# Side-chain substitutions in a nanobody designed against Mycoplasmopsis thioredoxin

The starting design was a 121-residue nanobody (VHH) that sat against thioredoxin from Mycoplasmopsis mainly through its CDR3 loop. All structures and outcomes reported here came from a structural model and, although plausible, remain untested predictions.

Target sequence: MFQEINTDEFKQNVLPNNKGKFILVFHALWCPPCRQFKNPLTELAEKDGVQVYRINVDENPSLAAEYRVSSIPAWFIYNNGEVAYNGGGYLPYEEIKKVFDSVK

Starting design: EVQLVESGGGTVQPGGSLRLSCEVSGTTSSDYIAGWDRQAPGKQRELVATIFPSGRITYADSVKGRFAISRDKDKNTVYLEMNNLKPEDTAVYYCDVRILSEDGTGYYISWGQGTQVTVSS

A model of the two together, with the target as the first chain:
Amino acid sequence: MFQEINTDEFKQNVLPNNKGKFILVFHALWCPPCRQFKNPLTELAEKDGVQVYRINVDENPSLAAEYRVSSIPAWFIYNNGEVAYNGGGYLPYEEIKKVFDSVK
Amino acid sequence: EVQLVESGGGTVQPGGSLRLSCEVSGTTSSDYIAGWDRQAPGKQRELVATIFPSGRITYADSVKGRFAISRDKDKNTVYLEMNNLKPEDTAVYYCDVRILSEDGTGYYISWGQGTQVTVSS
């Protein structure tokens, strides 16, 4: 499932209740590669059942700062309530799927 | 490595004016997105003004008509003119630049260390 969320939704709902593997993505509306990245992420969510959460850095600047986001798109793969991998930039579906599947 | 140096902050009375400057160095790109952010004590950082390479400008609603962003490409400097200042404008103001990565897959974002603006009687 692909969801746009805010800081409160992430900290109060997602992190406490999702002990599985999911991907957290930081983006902005002015960022064309971020907009293009939505298609691979949607495919990952629909084809592979991956939980994808997306945070707008302009609307959630404190969370972006907490994760030290200095480039976008920035993405973090969680497993067992902890960040297991962090990456950046657009990737096509096959590549983001490879990275996601490699996280154990 | 992009470096941003803000200056021009200070203390003014309500209704006063300040001009902030941001000197940009350490980049070969002249076509970056530039902006100003601010953070008041106990509040989230907010984007105040943005200027695009095309010259398009956007402002937060709270500052429209009072603040003006501009750029001098020859000096590689970004300005924020702040007029009719109010106590609620008190904050640390940060310059930011956003530069497309070499491979086009993302944007780097850099911020300065900030300059304090205080509006008080």

Numbering runs sequentially along each chain and follows no antibody scheme. Binder I33 (CDR1), F52 (CDR2) and R98 (CDR3) gathered around target W30, which Y107 and I109 of CDR3 also touched. CDR3 lay along the target's loops, with T105, Y107 and I109 forming main-chain hydrogen bonds to target Y90, I72 and S70, respectively. Each candidate was made from, and compared with, the running best, which changed only when a candidate surpassed it.

1. The substitution Y108->D replaced a CDR3 tyrosine that rested against target S71. The candidate was level with the starting design by the score and was not kept. The aspartate only grazed target S70 and S71, suggesting that the ring contributed little in this setting.

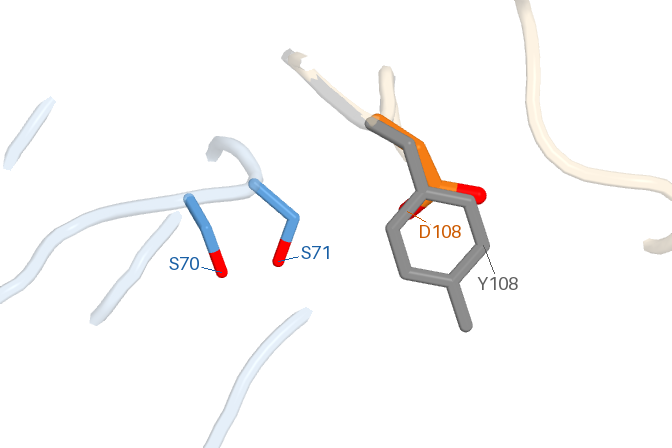
Y108->D, with the old side chain in gray, the new one in orange and target S70 and S71 in blue. These views use one predicted model apiece and draw its polar contacts as dashes; only those that persist from model to model count as bonds in the text.

2. In CDR3, G104->E added an acidic side chain where glycine had just brushed target P33. This candidate was predicted to bind better and became the running best. The glutamate was equally peripheral to P33, so the contacts did not explain the gain.

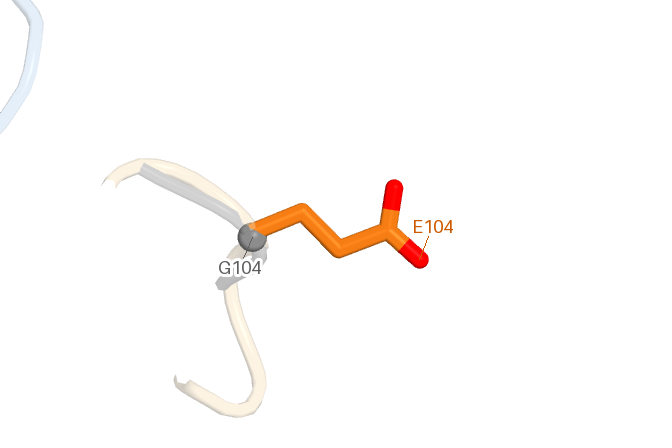
G104->E, with no target residue near enough to be drawn.

3. I33->V shortened the CDR1 residue lying against target W30. The substitution was computed to be strongly unfavorable and was discarded. The nanobody could not be placed reliably on the target, which hinted that the cluster around W30 was sensitive to small changes.

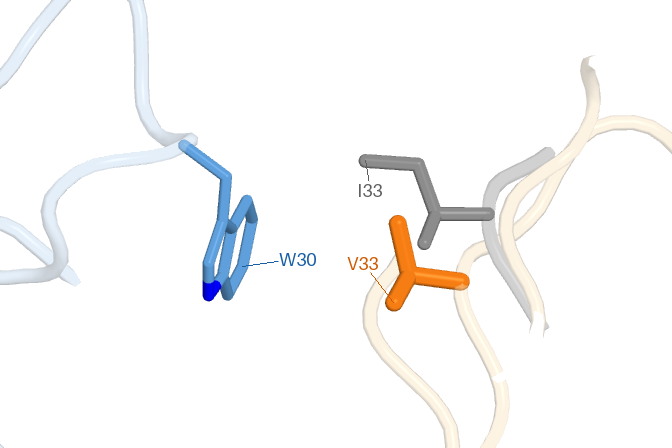
I33->V beside target W30.

4. F52->W enlarged the CDR2 ring that also bordered target W30. The result was inferior by the score, and F52 stayed. Tryptophan made no consistent contact with the target, perhaps because its double ring did not fit the space that phenylalanine had occupied.

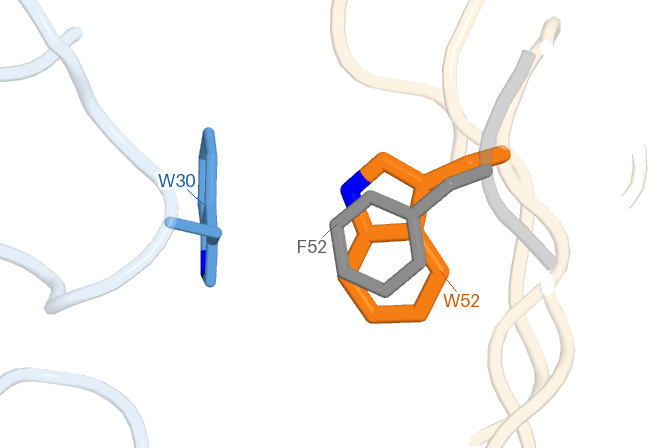
F52->W beside target W30.

5. I33->V in CDR1 was combined with R98->K in CDR3, altering two neighbors of target W30. The pair was computed to be favorable, and both entered the running best. V33 and K98 each met W30, and framework R45 gained contact with target P61 and S62, including a backbone hydrogen bond to S62. Binder T105 lost touch with target G89, as did binder Y108 with target S71. Since valine alone had fared badly, lysine apparently made it acceptable, possibly by repacking the cluster, although lysine was not tested alone.

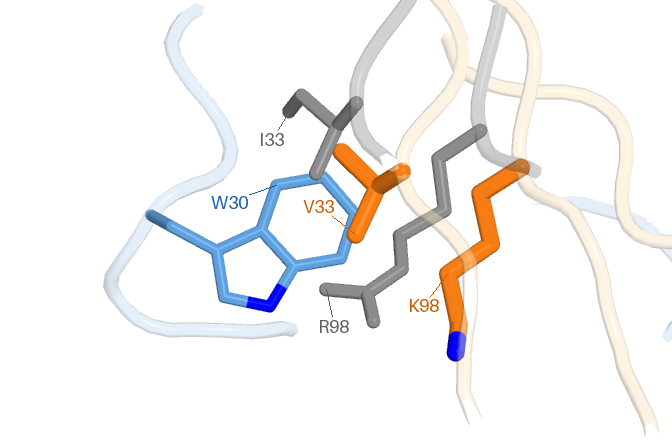
I33->V and R98->K around target W30.

6. Y107->K replaced the CDR3 tyrosine that spanned target W30, C31, P32 and P33 and paired its backbone with target I72. The candidate was predicted to bind far worse and was dropped. No dependable binding arrangement emerged. A flexible, charged chain was probably a poor substitute for a ring on this largely nonpolar patch.

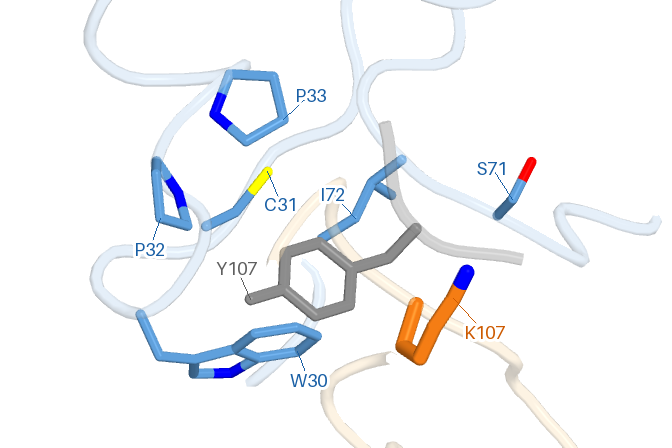
Y107->K with target W30 to P33, S71 and I72.

7. F52->L changed the CDR2 contact with target W30, while G106->T replaced a CDR3 glycine that skimmed target P33, I72 and P73. Together they were computed to be neutral, and neither was retained. Leucine still met W30, whereas threonine made only glancing contacts. Binder L100 and Y108 engaged target P33 and S71, respectively, but binder I109 left target I72, so gains and losses may have cancelled.

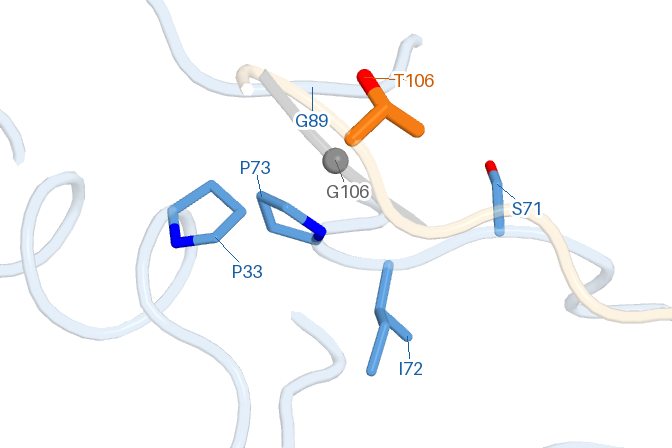
G106->T with target P33, S71, I72, P73 and G89.

8. Y107->W put a larger aromatic group where tyrosine covered target W30 through P33. By the score, it was markedly inferior to the running best, which stood. The model found no convincing placement for the complex, suggesting that aromatic character alone did not satisfy this position.

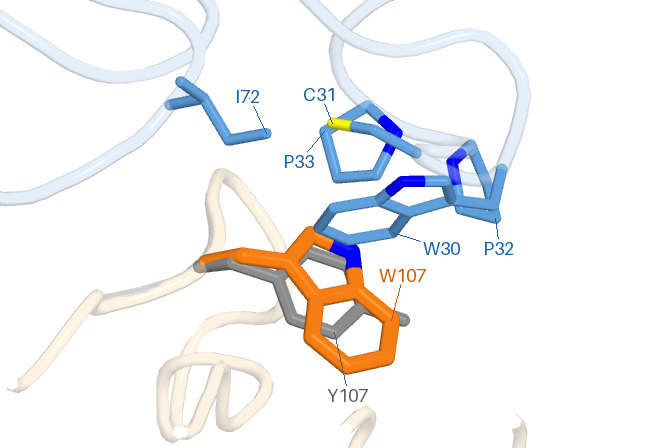
Y107->W with target W30 to P33 and I72.

9. G106->R introduced a long, basic side chain at the glycine lying loosely near target P33, I72 and P73. The candidate was superior by the score and became the running best. Arginine lay against target S71, G88 and G89 and hydrogen-bonded to the G88 backbone, while binder L100 and Y108 gained contact with target P33 and S71, respectively. Its reach and hydrogen-bond donors probably suited a stretch where glycines leave the target's main chain accessible.

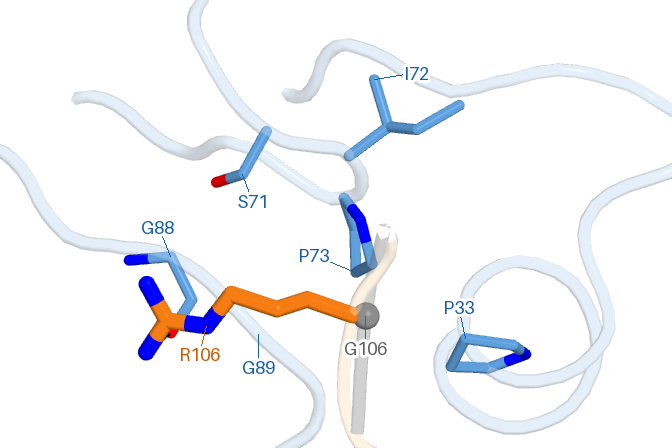
G106->R with target P33, S71 to P73, G88 and G89.

10. I109->S exchanged a CDR3 isoleucine touching target S70, S71 and I72 for a small polar residue. Predicted binding was much worse, so isoleucine remained. Serine preserved the contact and main-chain bond with S70 but reached neither S71 nor I72, and framework Q44 lost a hydrogen bond to target S62. The backbone pairing seemed to need nonpolar bulk beside it.

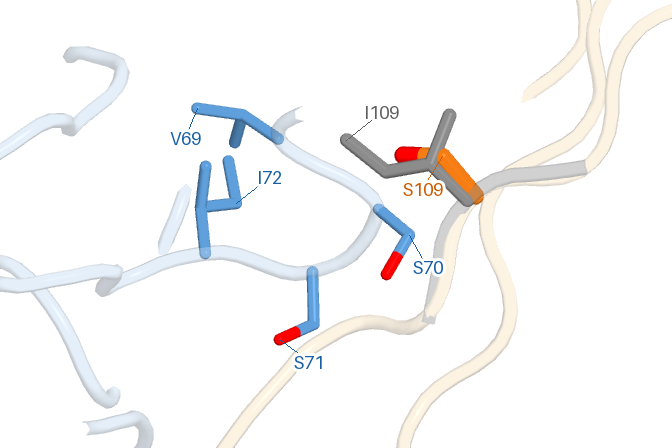
I109->S with target V69, S70, S71 and I72.

11. V33->F placed a ring at the CDR1 position adjoining target W30. This was computed to be highly unfavorable and was not adopted. Phenylalanine still touched W30, but framework R45 separated from target S62, and framework L47 from target D58. Although binder T105 regained target G89, the added bulk may have shifted the body of the nanobody away.

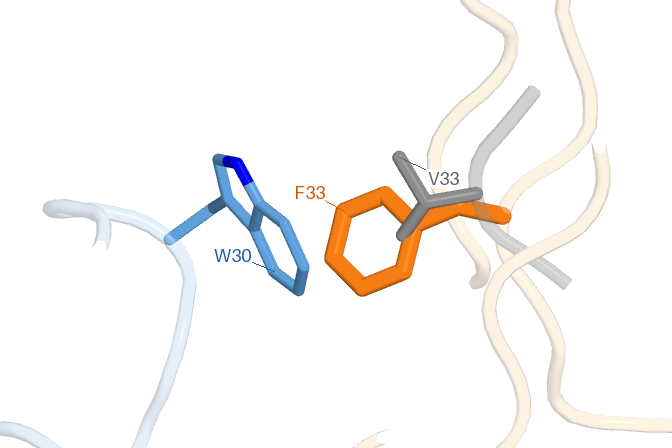
V33->F beside target W30.

12. F52->S removed the CDR2 ring from the side of target W30. The candidate proved far inferior by the score and was set aside. Serine had no stable contact with the target, and binder V33 also lost W30, although binder T105 reached target G89. A suitably sized hydrophobic residue at position 52 probably helped to hold the cluster together.

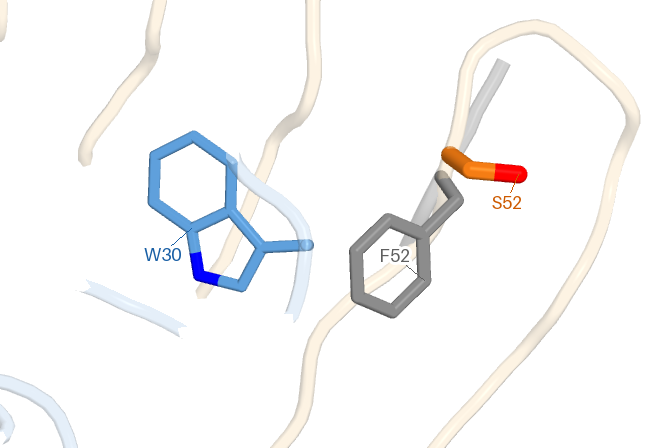
F52->S beside target W30.

13. Y107->N and Y108->S replaced adjacent CDR3 tyrosines, the first covering target W30 through P33 and the second touching target S71. The pair was predicted to bind far worse and was rejected. Asparagine kept target W30, C31 and the bond to I72 but lost both prolines, while serine scarcely reached target S70 and S71. The bond from binder Q44 to target S62 also disappeared, as did the packing of binder T105 against target Y90. Reduced coverage was a likely cause, though this candidate could not apportion it between the substitutions.

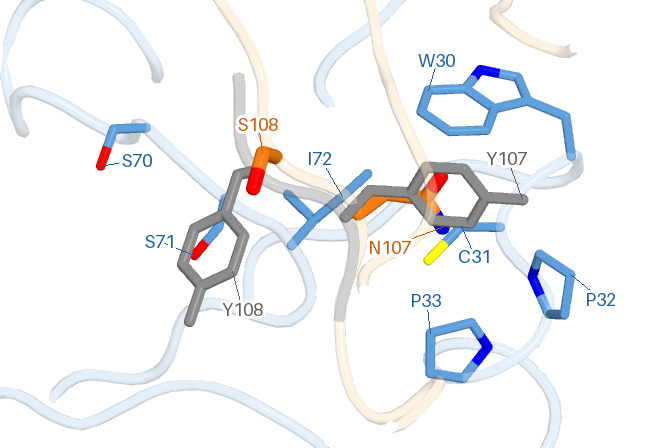
Y107->N and Y108->S with target W30 to P33 and S70 to I72.

14. R106->Y replaced the CDR3 arginine that extended across target S71, G88 and G89. The computed effect was strongly unfavorable, and arginine was kept. Tyrosine retained only S71 and made no bond to G88, while binder Y108 lost S71 and binder Q44 lost its bond to target S62. A rigid ring presumably could not follow the arginine's path.

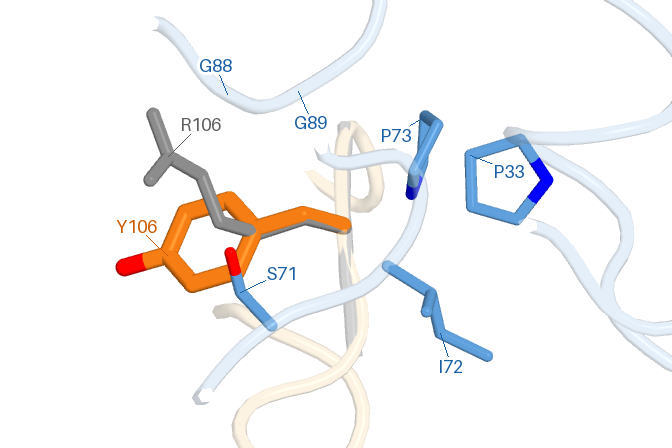
R106->Y with target P33, S71 to P73, G88 and G89.

15. T105->N altered the CDR3 residue that leaned on target Y90 and paired with its backbone. The candidate was greatly inferior by the score and went no further. Both interactions persisted, and binder R106 even added a hydrogen bond to target S71, leaving the loss unexplained by contacts. Threonine's branched side chain may have favored the extended backbone needed here.

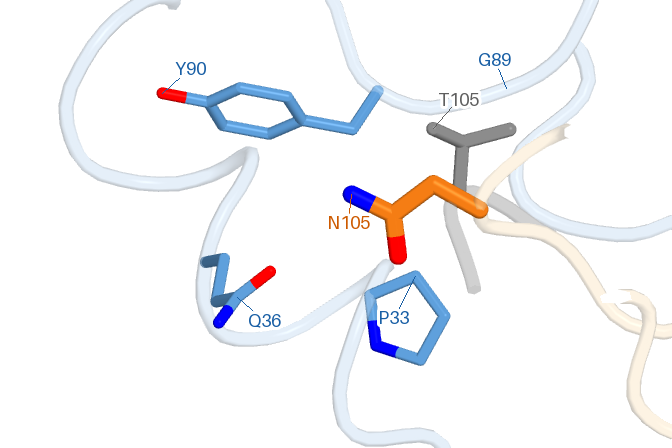
T105->N with target P33, Q36, G89 and Y90.

16. R56->P changed a CDR2 residue at the fringe of target W30, and L100->V shortened a CDR3 residue touching target P33. Binding was predicted to be worse, and neither was carried forward. Neither new residue held a consistent target contact, and binder Y107 lost target C31. Proline's backbone constraint, valine's shorter reach or both could have been responsible.

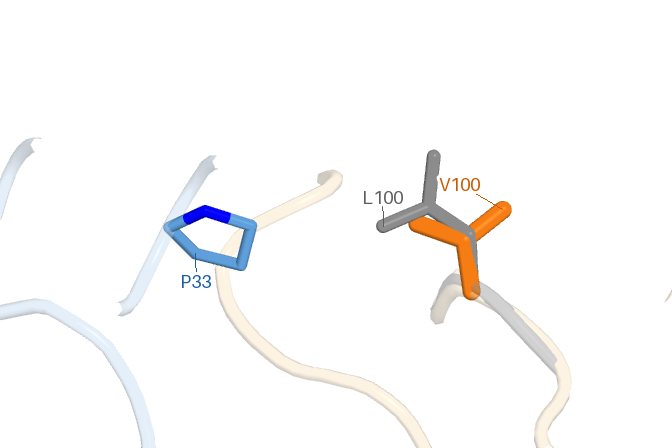
L100->V beside target P33.

17. S30->T, at a CDR1 position with no lasting target contact, accompanied R106->G, which removed the side chain spanning target S71, G88 and G89. The combination was computed to be unfavorable and was discarded. Binder T30 stayed off the interface, and glycine only brushed target P33, I72 and P73. Binder Q44, L100 and Y108 lost their packing against target S62, P33 and S71, respectively. This largely reversed the changes seen when arginine was introduced, although an effect of T30 could not be excluded.

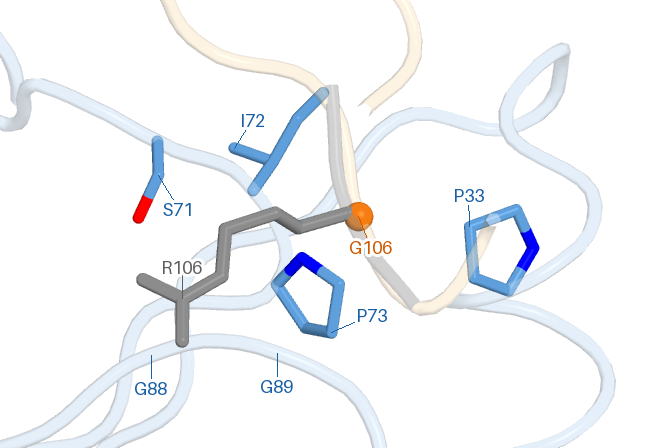
R106->G with target P33, S71 to P73, G88 and G89.

18. Y107->N, now alone, put a small amide in place of the ring over target W30 through P33. It was far inferior by the score, and tyrosine stayed. Asparagine kept the bond to target I72 and touched W30, C31 and P33, but missed P32. Binder K98 gained a salt bridge to target D58, while binder Q44 lost its bond to target S62 and binder I109 left target S71. The backbone bond apparently could not compensate for losing the ring's fit.

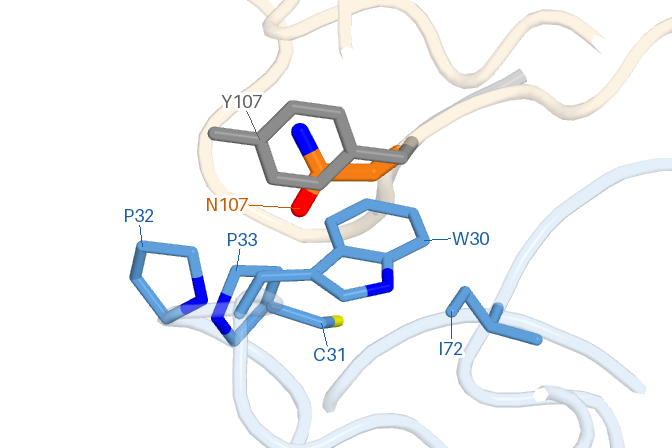
Y107->N with target W30 to P33 and I72.

19. T105->F and Y107->W enlarged the CDR3 residues facing target Y90 and target W30 through P33, respectively. The candidate was predicted to bind much worse and was not retained. Both main-chain bonds survived and phenylalanine met Y90, but tryptophan missed P32. Binder L100 and Y108 lost their target contacts, and binder Q44 its hydrogen bond. Tryptophan had already fared badly in an earlier background, but the two effects were not separated here.

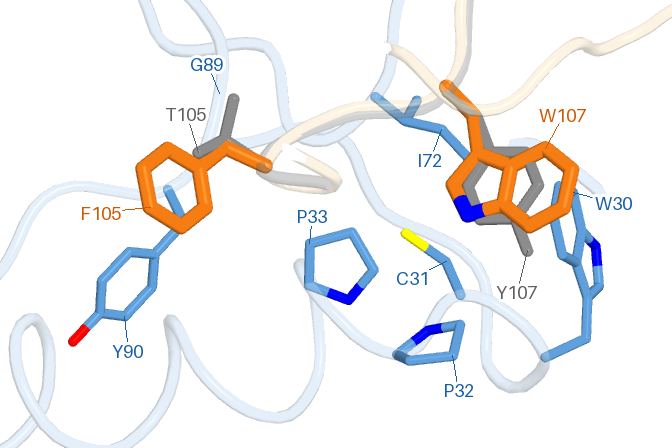
T105->F and Y107->W with target W30 to P33, I72, G89 and Y90.

The overall best was candidate 9, which carried I33->V, R98->K, G104->E and G106->R. It was predicted to bind far better than the starting design, and its interface was modelled with confidence.

Final design: EVQLVESGGGTVQPGGSLRLSCEVSGTTSSDYVAGWDRQAPGKQRELVATIFPSGRITYADSVKGRFAISRDKDKNTVYLEMNNLKPEDTAVYYCDVKILSEDETRYYISWGQGTQVTVSS

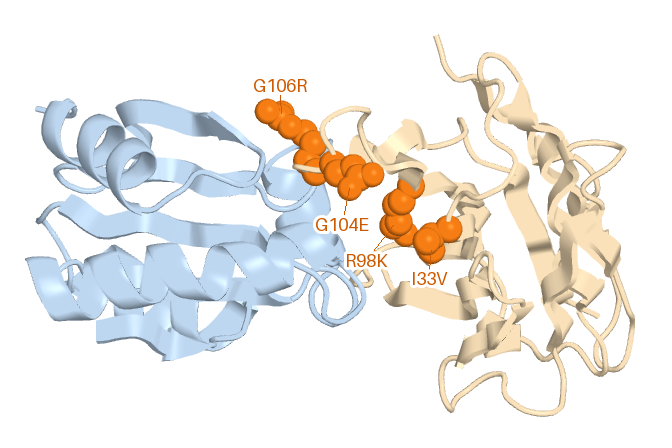
The final complex, with the target in pale blue, the binder in pale orange and side chains that differ from the start as orange spheres.

The predictions favored a binder that surrounded target W30 and paired its CDR3 backbone with target S70, I72 and Y90. Around W30, the preferred binder residues were V33 together with K98, and phenylalanine at 52, where leucine was tolerated within a double substitution. Along CDR3, the model favored threonine at 105, arginine at 106 reaching the target G88 backbone, tyrosine at 107 covering target W30 through P33, and hydrophobic isoleucine at 109. Binder E104 helped without an evident contact, and L100 bordered target P33, while position 108 accepted aspartate in the starting design. Framework Q44, R45, L47 and W111 extended the interface over target D58, P61, S62, V69 and S70, but were never varied.

The changes to avoid, on these predictions, were lysine, asparagine or tryptophan at binder position 107, asparagine at 105, tyrosine at 106, serine at 109, and tryptophan or serine at 52. Position 33 disfavored phenylalanine, and also valine unless K98 accompanied it. Several poor candidates kept their main-chain hydrogen bonds, so this target appeared to require closely fitting side chains as well as backbone pairing.